Researcher: How does an antibody grip a site where exposed strand backbone and small hydrophobic side chains lie among charged residues? That is the problem on this NADPH-dependent FMN reductase-like domain-containing protein from Actinomycetes.

Target: MKIGVITGTTRPGNVGSFVGKWVAETLADRTDVTIVPVAVADFDLDLLNEPTHPGAANGNYENPKTQKWAAEIAQLDGFLFITPEYNAAPPAAFKNAFDLLFAEWTEKPVGFVGYSYHGAENAIKHWRDIVAIVKMKAVDSQVMLNLGTETVVDGKFQAAEGQAENLNKLLDEVISQLS

Starting antibody Fv: VH: QVQLQESGPGLVAPSQSLSITCTVSGFSLTKAYVNWVRQPPGKGLEWLGMINPKGRTEYNSALKSRLSISKDNSKSQVFLKMNSLHTDDTARYYCARELSVRFAYWGQGTTVTVSS VL: DIVLTQSPASLSASVGETVTITCRASGNIGINLAWYQQKQGKSPQLLVYYADTLADGVPSRFSGSGSGTQYSLKINSLQPDDFGSYYCQHNTLKATFGGGTKLEIK

Predicted structure:
């Protein structure tokens, strides 16, 4: 079983890449799943402009970048979305990457790791509504990282005490939803 | 302690089939990814294939038609089979346990020589 | 399929020197790159994964770097035990190894 740790921000020097790395490293010694870091920025995705709506495409896309993205997501069995909060909502680049696909998400479990000065609580609320449309299985727990007390030090994200345990519990919930 | 140990025939004739057994301990095959890698004498590492916890396999595209990987969870054994051997298949064969995108534990390897 | 190209194929260096080995991927693989050391007659051993994360027990004089398509393994202050072969590896769907770099004592 492969769990994608998805980071969706694209601006240089963003905290999301350090948070994503911390999530992947914290979970890397798990023996029950394979943890696969996936950065949206690596795919250089175009804005959705396909003539066929993704919900009707059934995995058949015309854009080669979308085809590579779809192949990556199709191989994953579950997800951790690593999300900031931009203007009380999900970041545009991550939302676009999500919007490009449909069937590749369907019936797969997802957990959320939010990071902001209040753990991206509002962005996660929106994500739960968004992923429900494509019938993903959002787990009840979430990890909320407070950038006021949890920061990047010497090139590494320093989570507060107890957050590694919270993250492992979040992953346990995602794994429990795998078919 | 996580351990993997390969056991193979040593010498095999061309056109015959190769069978190698990887015996594991310290972990359950129902929760592990196991990979096969070979190394011809004096050459680099070549990935052969993988079997996942549920028994799904992936193979090196160039060798796929000749390879079969299977396992017996109750015996803690993973099996590599390769058909239609050539002398170019002479190599040291390894099994390795995968953790998240890395081969963290390797067996000692077993040498197979394909010769008449 | 991803192809990994290592450079150089061989390298001679003295104890105490710093060396760098490179690996180039044929497509963007993000941070999904590992490095292995293989001493003569021994099995490969993991050094680095996720491009720059040191495996347990690996000395801090080893460091990995890179993302996307370009990666490096740096060895500071070479020790006698560091001589051998080094391989980069990518493994998310199918695994592939670079061609290897042989590091020899000068």

Modeller: The structures and binding effects, however reasonable they look, are computed rather than measured. H: and L: mark the antibody's heavy and light chains, each numbered sequentially, and unprefixed residues belong to the target.

Researcher: Round one combines H:Lys31Ser, L:Thr53Ile, L:Thr92Tyr and L:Lys94Gly. The lysines make little or no contact, L:Thr53 hydrogen-bonds to Glu25, and L:Thr92 meets Val36 while its backbone bonds to Lys2. What happens?

Modeller: Computed binding goes down, and no reliable pose emerges. Losing the hydroxyl beside Glu25 may contribute, but the four effects cannot be separated. The starting design remains the running best.

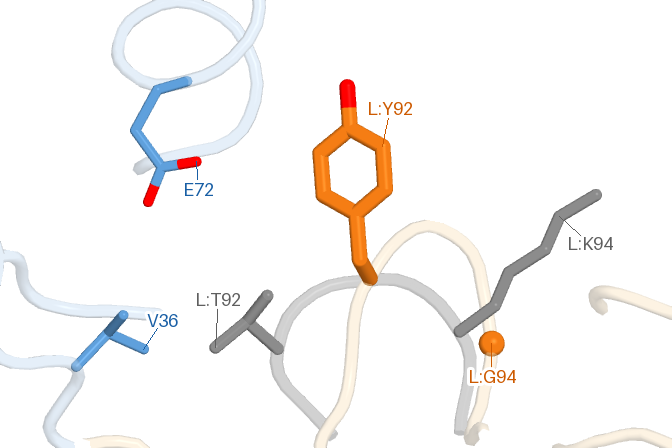
L:Thr92Tyr and L:Lys94Gly are overlaid on the earlier pose, with old side chains gray, new ones orange, and target residues Val36 and Glu72 blue. In every panel, a dashed line is a polar contact in that particular model; the text counts only contacts that most of the models share.

Researcher: What about L:Gly30Lys, in CDR-L1, where glycine just grazes Asp42?

Modeller: It is predicted to diminish binding sharply, leaving no dependable pose. Despite the nearby acid, the loop may need glycine's backbone freedom more than a positive charge.

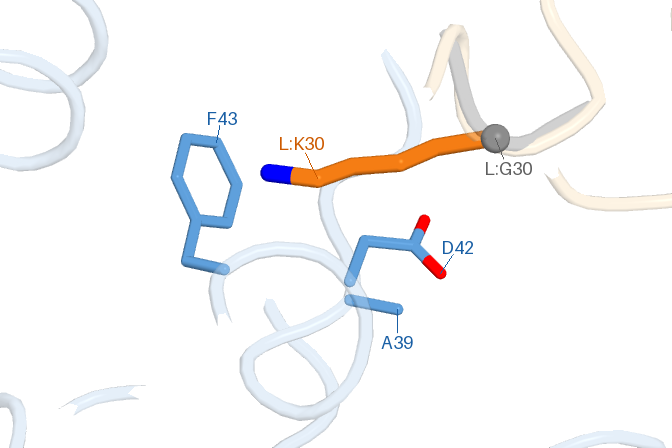
L:Gly30Lys is superimposed on the earlier pose beside Ala39, Asp42 and Phe43.

Researcher: Next come L:Asn28Asp, L:Ile31Leu, L:Tyr49Lys and L:Leu93Phe. The asparagine bonds to Asp42's backbone, the isoleucine rests against Lys21 and Pro37, the framework tyrosine meets Ala28, and the leucine skims Lys2 and Gln75.

Modeller: The calculation strongly disfavors them and cannot place the antibody with confidence. Repulsion between the new aspartate and Asp42 is one possible cause.

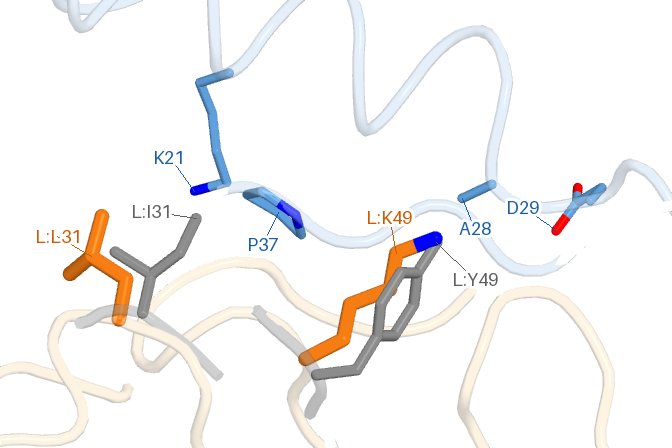
L:Ile31Leu and L:Tyr49Lys appear on the earlier pose with Lys21, Ala28, Asp29 and Pro37.

Researcher: Round four makes H:Ser100Thr, L:Tyr49Met, L:Thr53Gln and L:Thr92Val. The serine, in CDR-H3, hydrogen-bonds to Ile35's backbone, while the light-chain residues contact Ala28, Glu25, Lys2 and Val36.

Modeller: Computed binding falls. Threonine keeps a hydroxyl, though its extra methyl might crowd the target strand. With no trustworthy pose, that remains a guess.

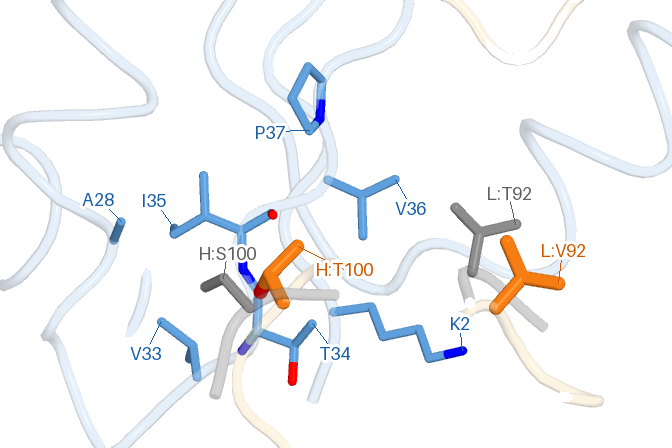
H:Ser100Thr and L:Thr92Val are overlaid on the earlier pose near Lys2, Ile35 and Val36.

Researcher: And L:Asn32Leu alone? This CDR-L1 asparagine hydrogen-bonds to the backbone of Pro37.

Modeller: Computed binding drops steeply, and the pose becomes uncertain. Leucine is similar in size but its side chain cannot donate a hydrogen bond, which suggests that Pro37's carbonyl needs a partner.

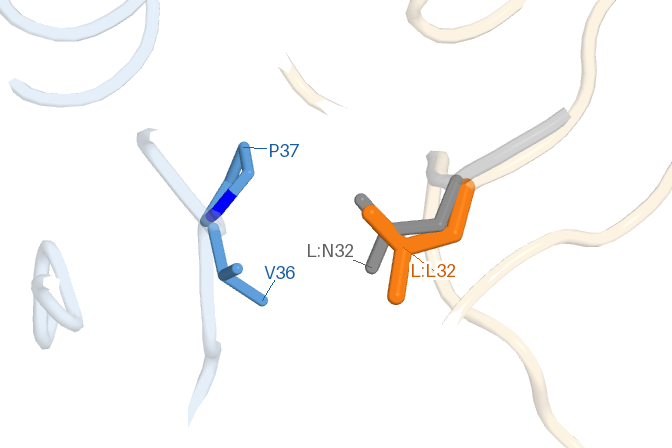
L:Asn32Leu is set on the earlier pose beside Val36 and Pro37.

Researcher: Round six has H:Tyr33Glu, L:Asn28Leu, L:Ile31Asp and L:Thr92Ile. The tyrosine and asparagine bond to the backbones of Met1 and Asp42, respectively. The isoleucine covers Lys21 and Pro37, and the threonine meets Lys2 and Val36.

Modeller: This set is heavily disfavored by the calculation, with no credible pose. It removes two hydrogen-bond donors and puts a charge where a hydrophobic residue meets proline, any of which could be costly.

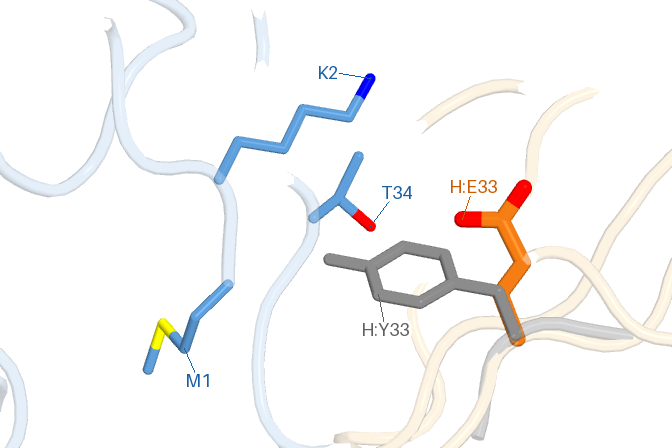
H:Tyr33Glu is superimposed on the earlier pose with Met1, Lys2 and Thr34.

Researcher: What does H:Ser100Gly do by itself? Serine both lies against Ile35 and bonds to its backbone.

Modeller: It is predicted to diminish binding greatly, and no pose is convincing. The lost hydroxyl is a likely cause, although glycine may also loosen the loop. The starting design is still the running best.

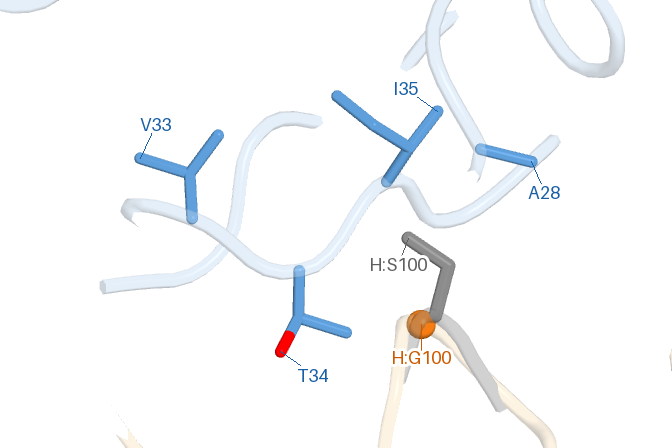
H:Ser100Gly appears on the earlier pose near Ala28, Val33, Thr34 and Ile35.

Researcher: Round eight is H:Glu98Gln, also in CDR-H3. The glutamate only brushes Thr34.

Modeller: Computed binding goes up substantially, making this the running best. Glutamine also only brushes Thr34. Elsewhere, H:Leu99 loses its packing on Thr31 and H:Ser100 its packing on Ile35, while L:Asp56 is no longer close to the like-charged Asp29. These contacts do not readily explain so large a gain. A neutral amide may be cheaper than a carboxylate to shield from water.

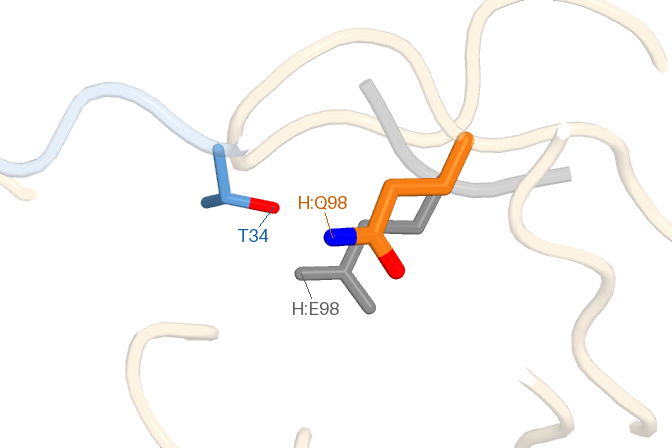
H:Glu98Gln is shown beside Thr34.

Researcher: With H:Gln98 carried forward, what does L:Gly30Ala do at that glancing contact with Asp42?

Modeller: The calculation disfavors it strongly and yields no reliable pose. Since even a methyl group is costly, the loop may adopt a shape that suits glycine best.

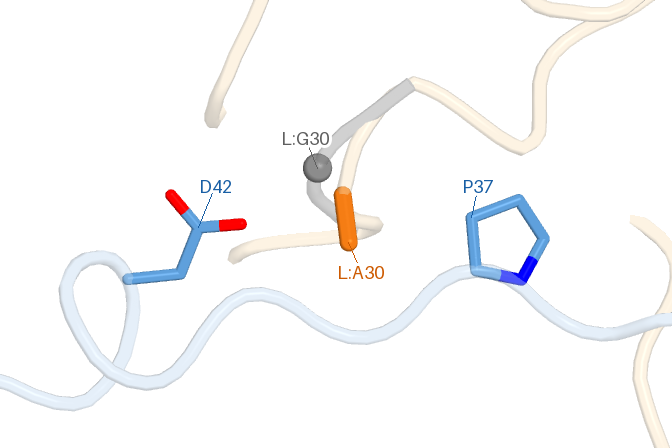
L:Gly30Ala is overlaid on the earlier pose with Pro37 and Asp42.

Researcher: Round ten is H:Val101Leu. This CDR-H3 valine lightly touches Thr34, Ile35 and Val36.

Modeller: Computed binding goes far down, so the running best keeps valine. The antibody takes a different pose, with leucine against Asn166 and Lys169. Perhaps the longer side chain fits the original site poorly in this sequence context.

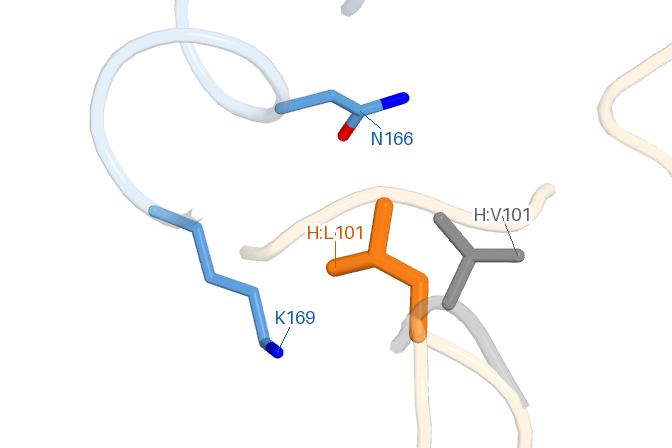
H:Val101Leu is shown near Asn166 and Lys169, with the old binder laid onto the new pose.

Researcher: Then come H:Ala32Gln, H:Tyr33Met, L:Asn28His and L:Asn32Lys. The alanine grazes Thr31 and L:Asn28 rests on Asp42, while H:Tyr33 and L:Asn32 bond to the backbones of Met1 and Pro37.

Modeller: Computed binding is essentially unchanged, and the running best stands. Glutamine bonds to Thr31's backbone, methionine trades the Met1 bond for packing on Lys2 and Thr34, histidine stays against Asp42, and lysine preserves the Pro37 bond. Elsewhere, packing shifts and L:Tyr50 loses its bond to Ile35. The gains and losses may cancel.

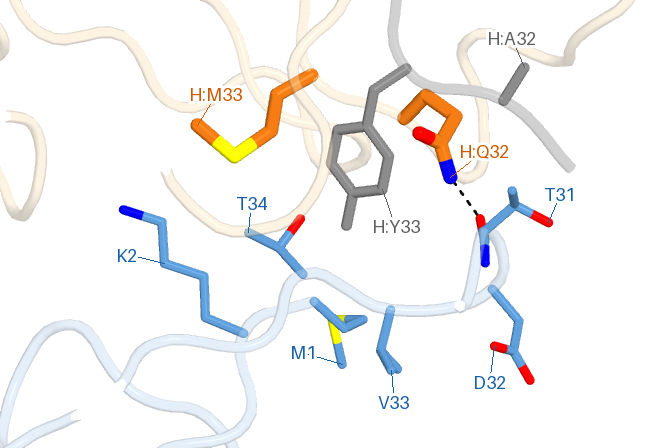
H:Tyr33Met and H:Ala32Gln are shown with Met1, Lys2, Thr31 and Thr34.

Researcher: Round twelve combines H:Asn52Asp, H:Lys54Arg, H:Val101Leu and L:Thr53Ser. In CDR-H2, the asparagine skims Met1 and the lysine now has no stable contact. The valine grazes Thr34 through Val36, and the threonine bonds to Glu25.

Modeller: Together they are predicted to boost binding, and all four enter the running best. Arginine lies against Met1, leucine settles on Thr34 and Val36, serine keeps the Glu25 bond, and aspartate has no lasting contact. H:Ser100 regains its packing on Ile35, though L:Thr92 leaves Val36 and L:Asp56 nears Asp29 again. Fuller coverage of the strand may help, but leucine alone is disfavored, so its fit apparently depends on its companions.

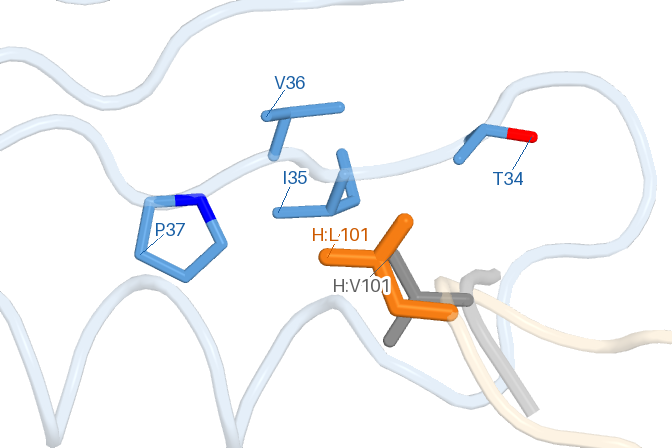
H:Val101Leu is shown alongside Thr34, Ile35, Val36 and Pro37.

Researcher: From there, what about H:Tyr33Arg, H:Leu101Trp, L:Gly30Asn and L:Ser53Leu? These positions supply the Met1 bond, the packing on Thr34 and Val36, a faint touch on Asp42, and the Glu25 bond.

Modeller: Computed binding plunges, with no well-defined pose. Tryptophan may be too bulky for the strand surface, but the glycine and the hydroxyl facing Glu25 disappear too.

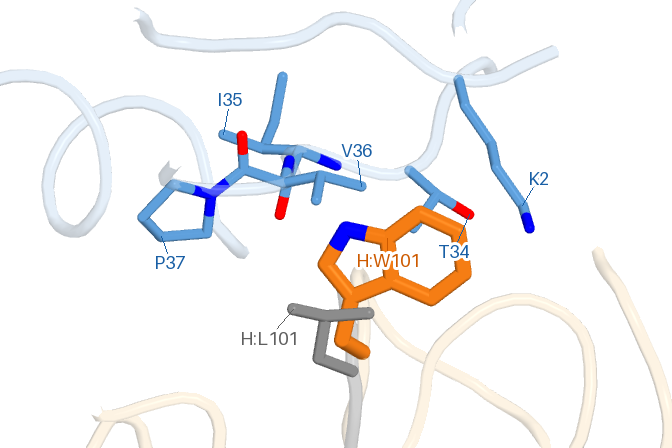
H:Leu101Trp is superimposed on the earlier pose near Lys2 and Thr34 through Pro37.

Researcher: Round fourteen makes H:Tyr33Phe, H:Arg102Lys, L:Asp52Asn and L:Thr92Ser. The tyrosine bonds to Met1, and the arginine bonds to Ala28's backbone and pairs with Asp29. The aspartate forms a salt bridge with Lys21, close to Glu25, and the threonine's backbone bonds to Lys2.

Modeller: They are strongly disfavored by the calculation. Phenylalanine contacts Met1, Val33 and Thr34, lysine retains the Asp29 bridge, serine adds a bond to Gln75, and H:Arg56 gains a bridge to Asp77. However, the backbone bonds to Met1 and Ala28 vanish, and the Lys21 bridge becomes a hydrogen bond. Those losses plausibly outweigh the additions.

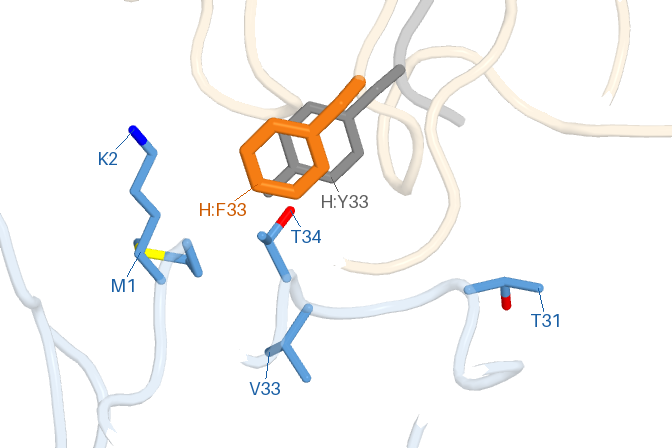
H:Tyr33Phe is shown with Met1, Lys2, Thr31, Val33 and Thr34.

Researcher: Next are H:Lys31Gln, L:Gly30Arg, L:Asn32Trp and L:Leu93Glu. The asparagine holds Pro37's backbone. The other contacts are marginal: lysine with Thr31, glycine with Asp42, and leucine with Lys2 and Gln75.

Modeller: The set is predicted to diminish binding. Tryptophan keeps the Pro37 bond and adds packing, glutamate pairs with Lys2, and glutamine still only grazes Thr31. Arginine finds room against Asp42 and Phe43 and bridges to Glu72, but approaches the positive Lys68. That repulsion, the missing glycine, or lost packing at H:Arg54, H:Ser100 and L:Asn28 may outweigh the new salt bridges.

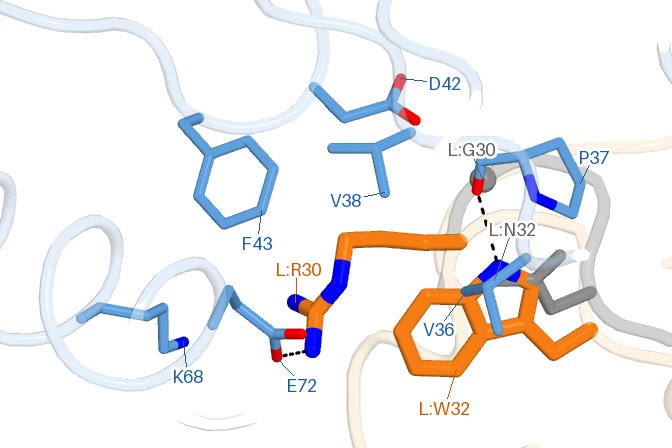
L:Asn32Trp and L:Gly30Arg are shown with Pro37, Asp42, Phe43, Lys68 and Glu72.

Researcher: How do H:Tyr33Ile, H:Ser100Lys, H:Arg102Met and L:Gly30Thr fare? The heavy-chain residues bond to the backbones of Met1, Ile35 and Ala28, the arginine also pairs with Asp29, and the glycine sits by Asp42.

Modeller: Computed binding falls a long way, and the placement is unreliable. Replacing several backbone partners and a salt bridge at once probably removes too much anchoring.

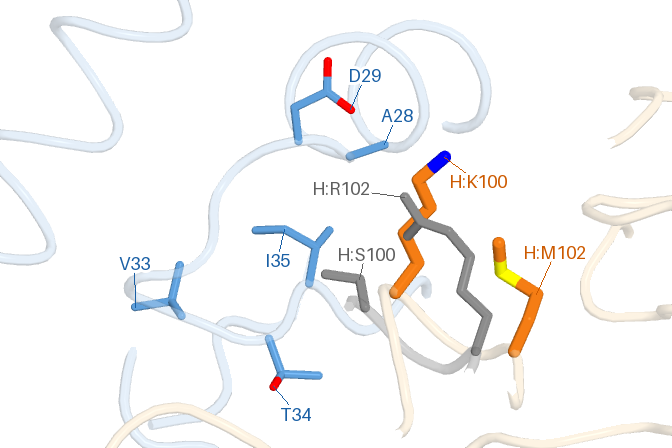
H:Ser100Lys and H:Arg102Met are shown near Ala28, Asp29 and Ile35.

Researcher: Round seventeen has H:Arg54Lys, H:Ser100Ile, L:Tyr49Ala and L:Tyr50Arg. The arginine rests on Met1, the serine bonds to Ile35, and L:Tyr49 skims Ala28. L:Tyr50, in CDR-L2, spans Lys21, Ala24, Glu25, Ala28 and Pro37, and hydrogen-bonds to Lys21 and Ile35.

Modeller: The calculation heavily disfavors this combination and offers no dependable pose. Arginine probably cannot reproduce the ring's broad packing, though losing the serine could also account for the drop.

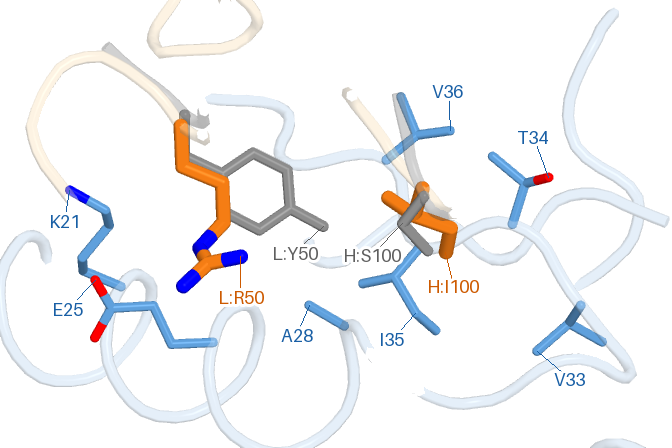
L:Tyr50Arg and H:Ser100Ile are overlaid on the earlier pose with Lys21, Glu25, Ala28 and Ile35.

Researcher: Which design is best overall?

Modeller: It is the one from round twelve, carrying H:Asn52Asp, H:Lys54Arg, H:Glu98Gln, H:Val101Leu and L:Thr53Ser. Its interface is modelled with confidence, and its predicted binding is far better than the starting design's.

Final sequence: VH: QVQLQESGPGLVAPSQSLSITCTVSGFSLTKAYVNWVRQPPGKGLEWLGMIDPRGRTEYNSALKSRLSISKDNSKSQVFLKMNSLHTDDTARYYCARQLSLRFAYWGQGTTVTVSS VL: DIVLTQSPASLSASVGETVTITCRASGNIGINLAWYQQKQGKSPQLLVYYADSLADGVPSRFSGSGSGTQYSLKINSLQPDDFGSYYCQHNTLKATFGGGTKLEIK

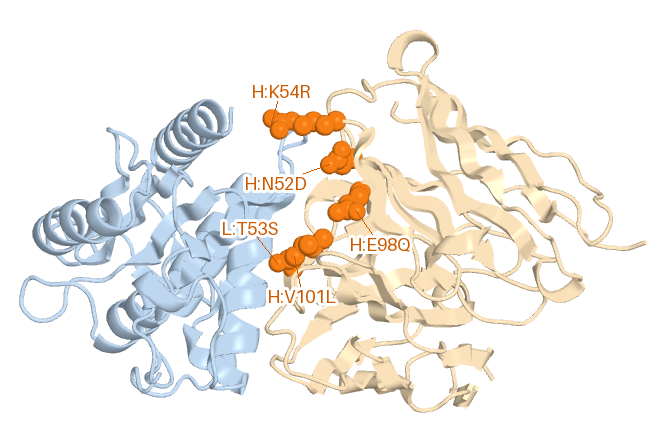
The whole final complex shows the target in pale blue and the binder in pale orange, with side chains that differ from the start as orange spheres.

Researcher: What does this target want from a binder?

Modeller: The predictions favor hydrogen-bond donors for its exposed backbone: H:Tyr33 for Met1, H:Arg102 for Ala28, H:Ser100 and L:Tyr50 for Ile35, and L:Asn32 for Pro37. Single substitutions support H:Ser100 and L:Asn32 most directly. Around these, the favored design has the L:Tyr50 ring against the helix, L:Ile31 on Pro37, a small hydroxyl at L:Ser53 for Glu25, and salt bridges from H:Arg102 to Asp29 and L:Asp52 to Lys21.

The predictions also prefer neutral H:Gln98 to glutamate and favor keeping L:Gly30, although both hardly touch the target. H:Leu101 is favored only alongside its companion substitutions. They argue against trading backbone hydrogen bonds for hydrophobic contact, and against assuming that extra salt bridges will improve a design.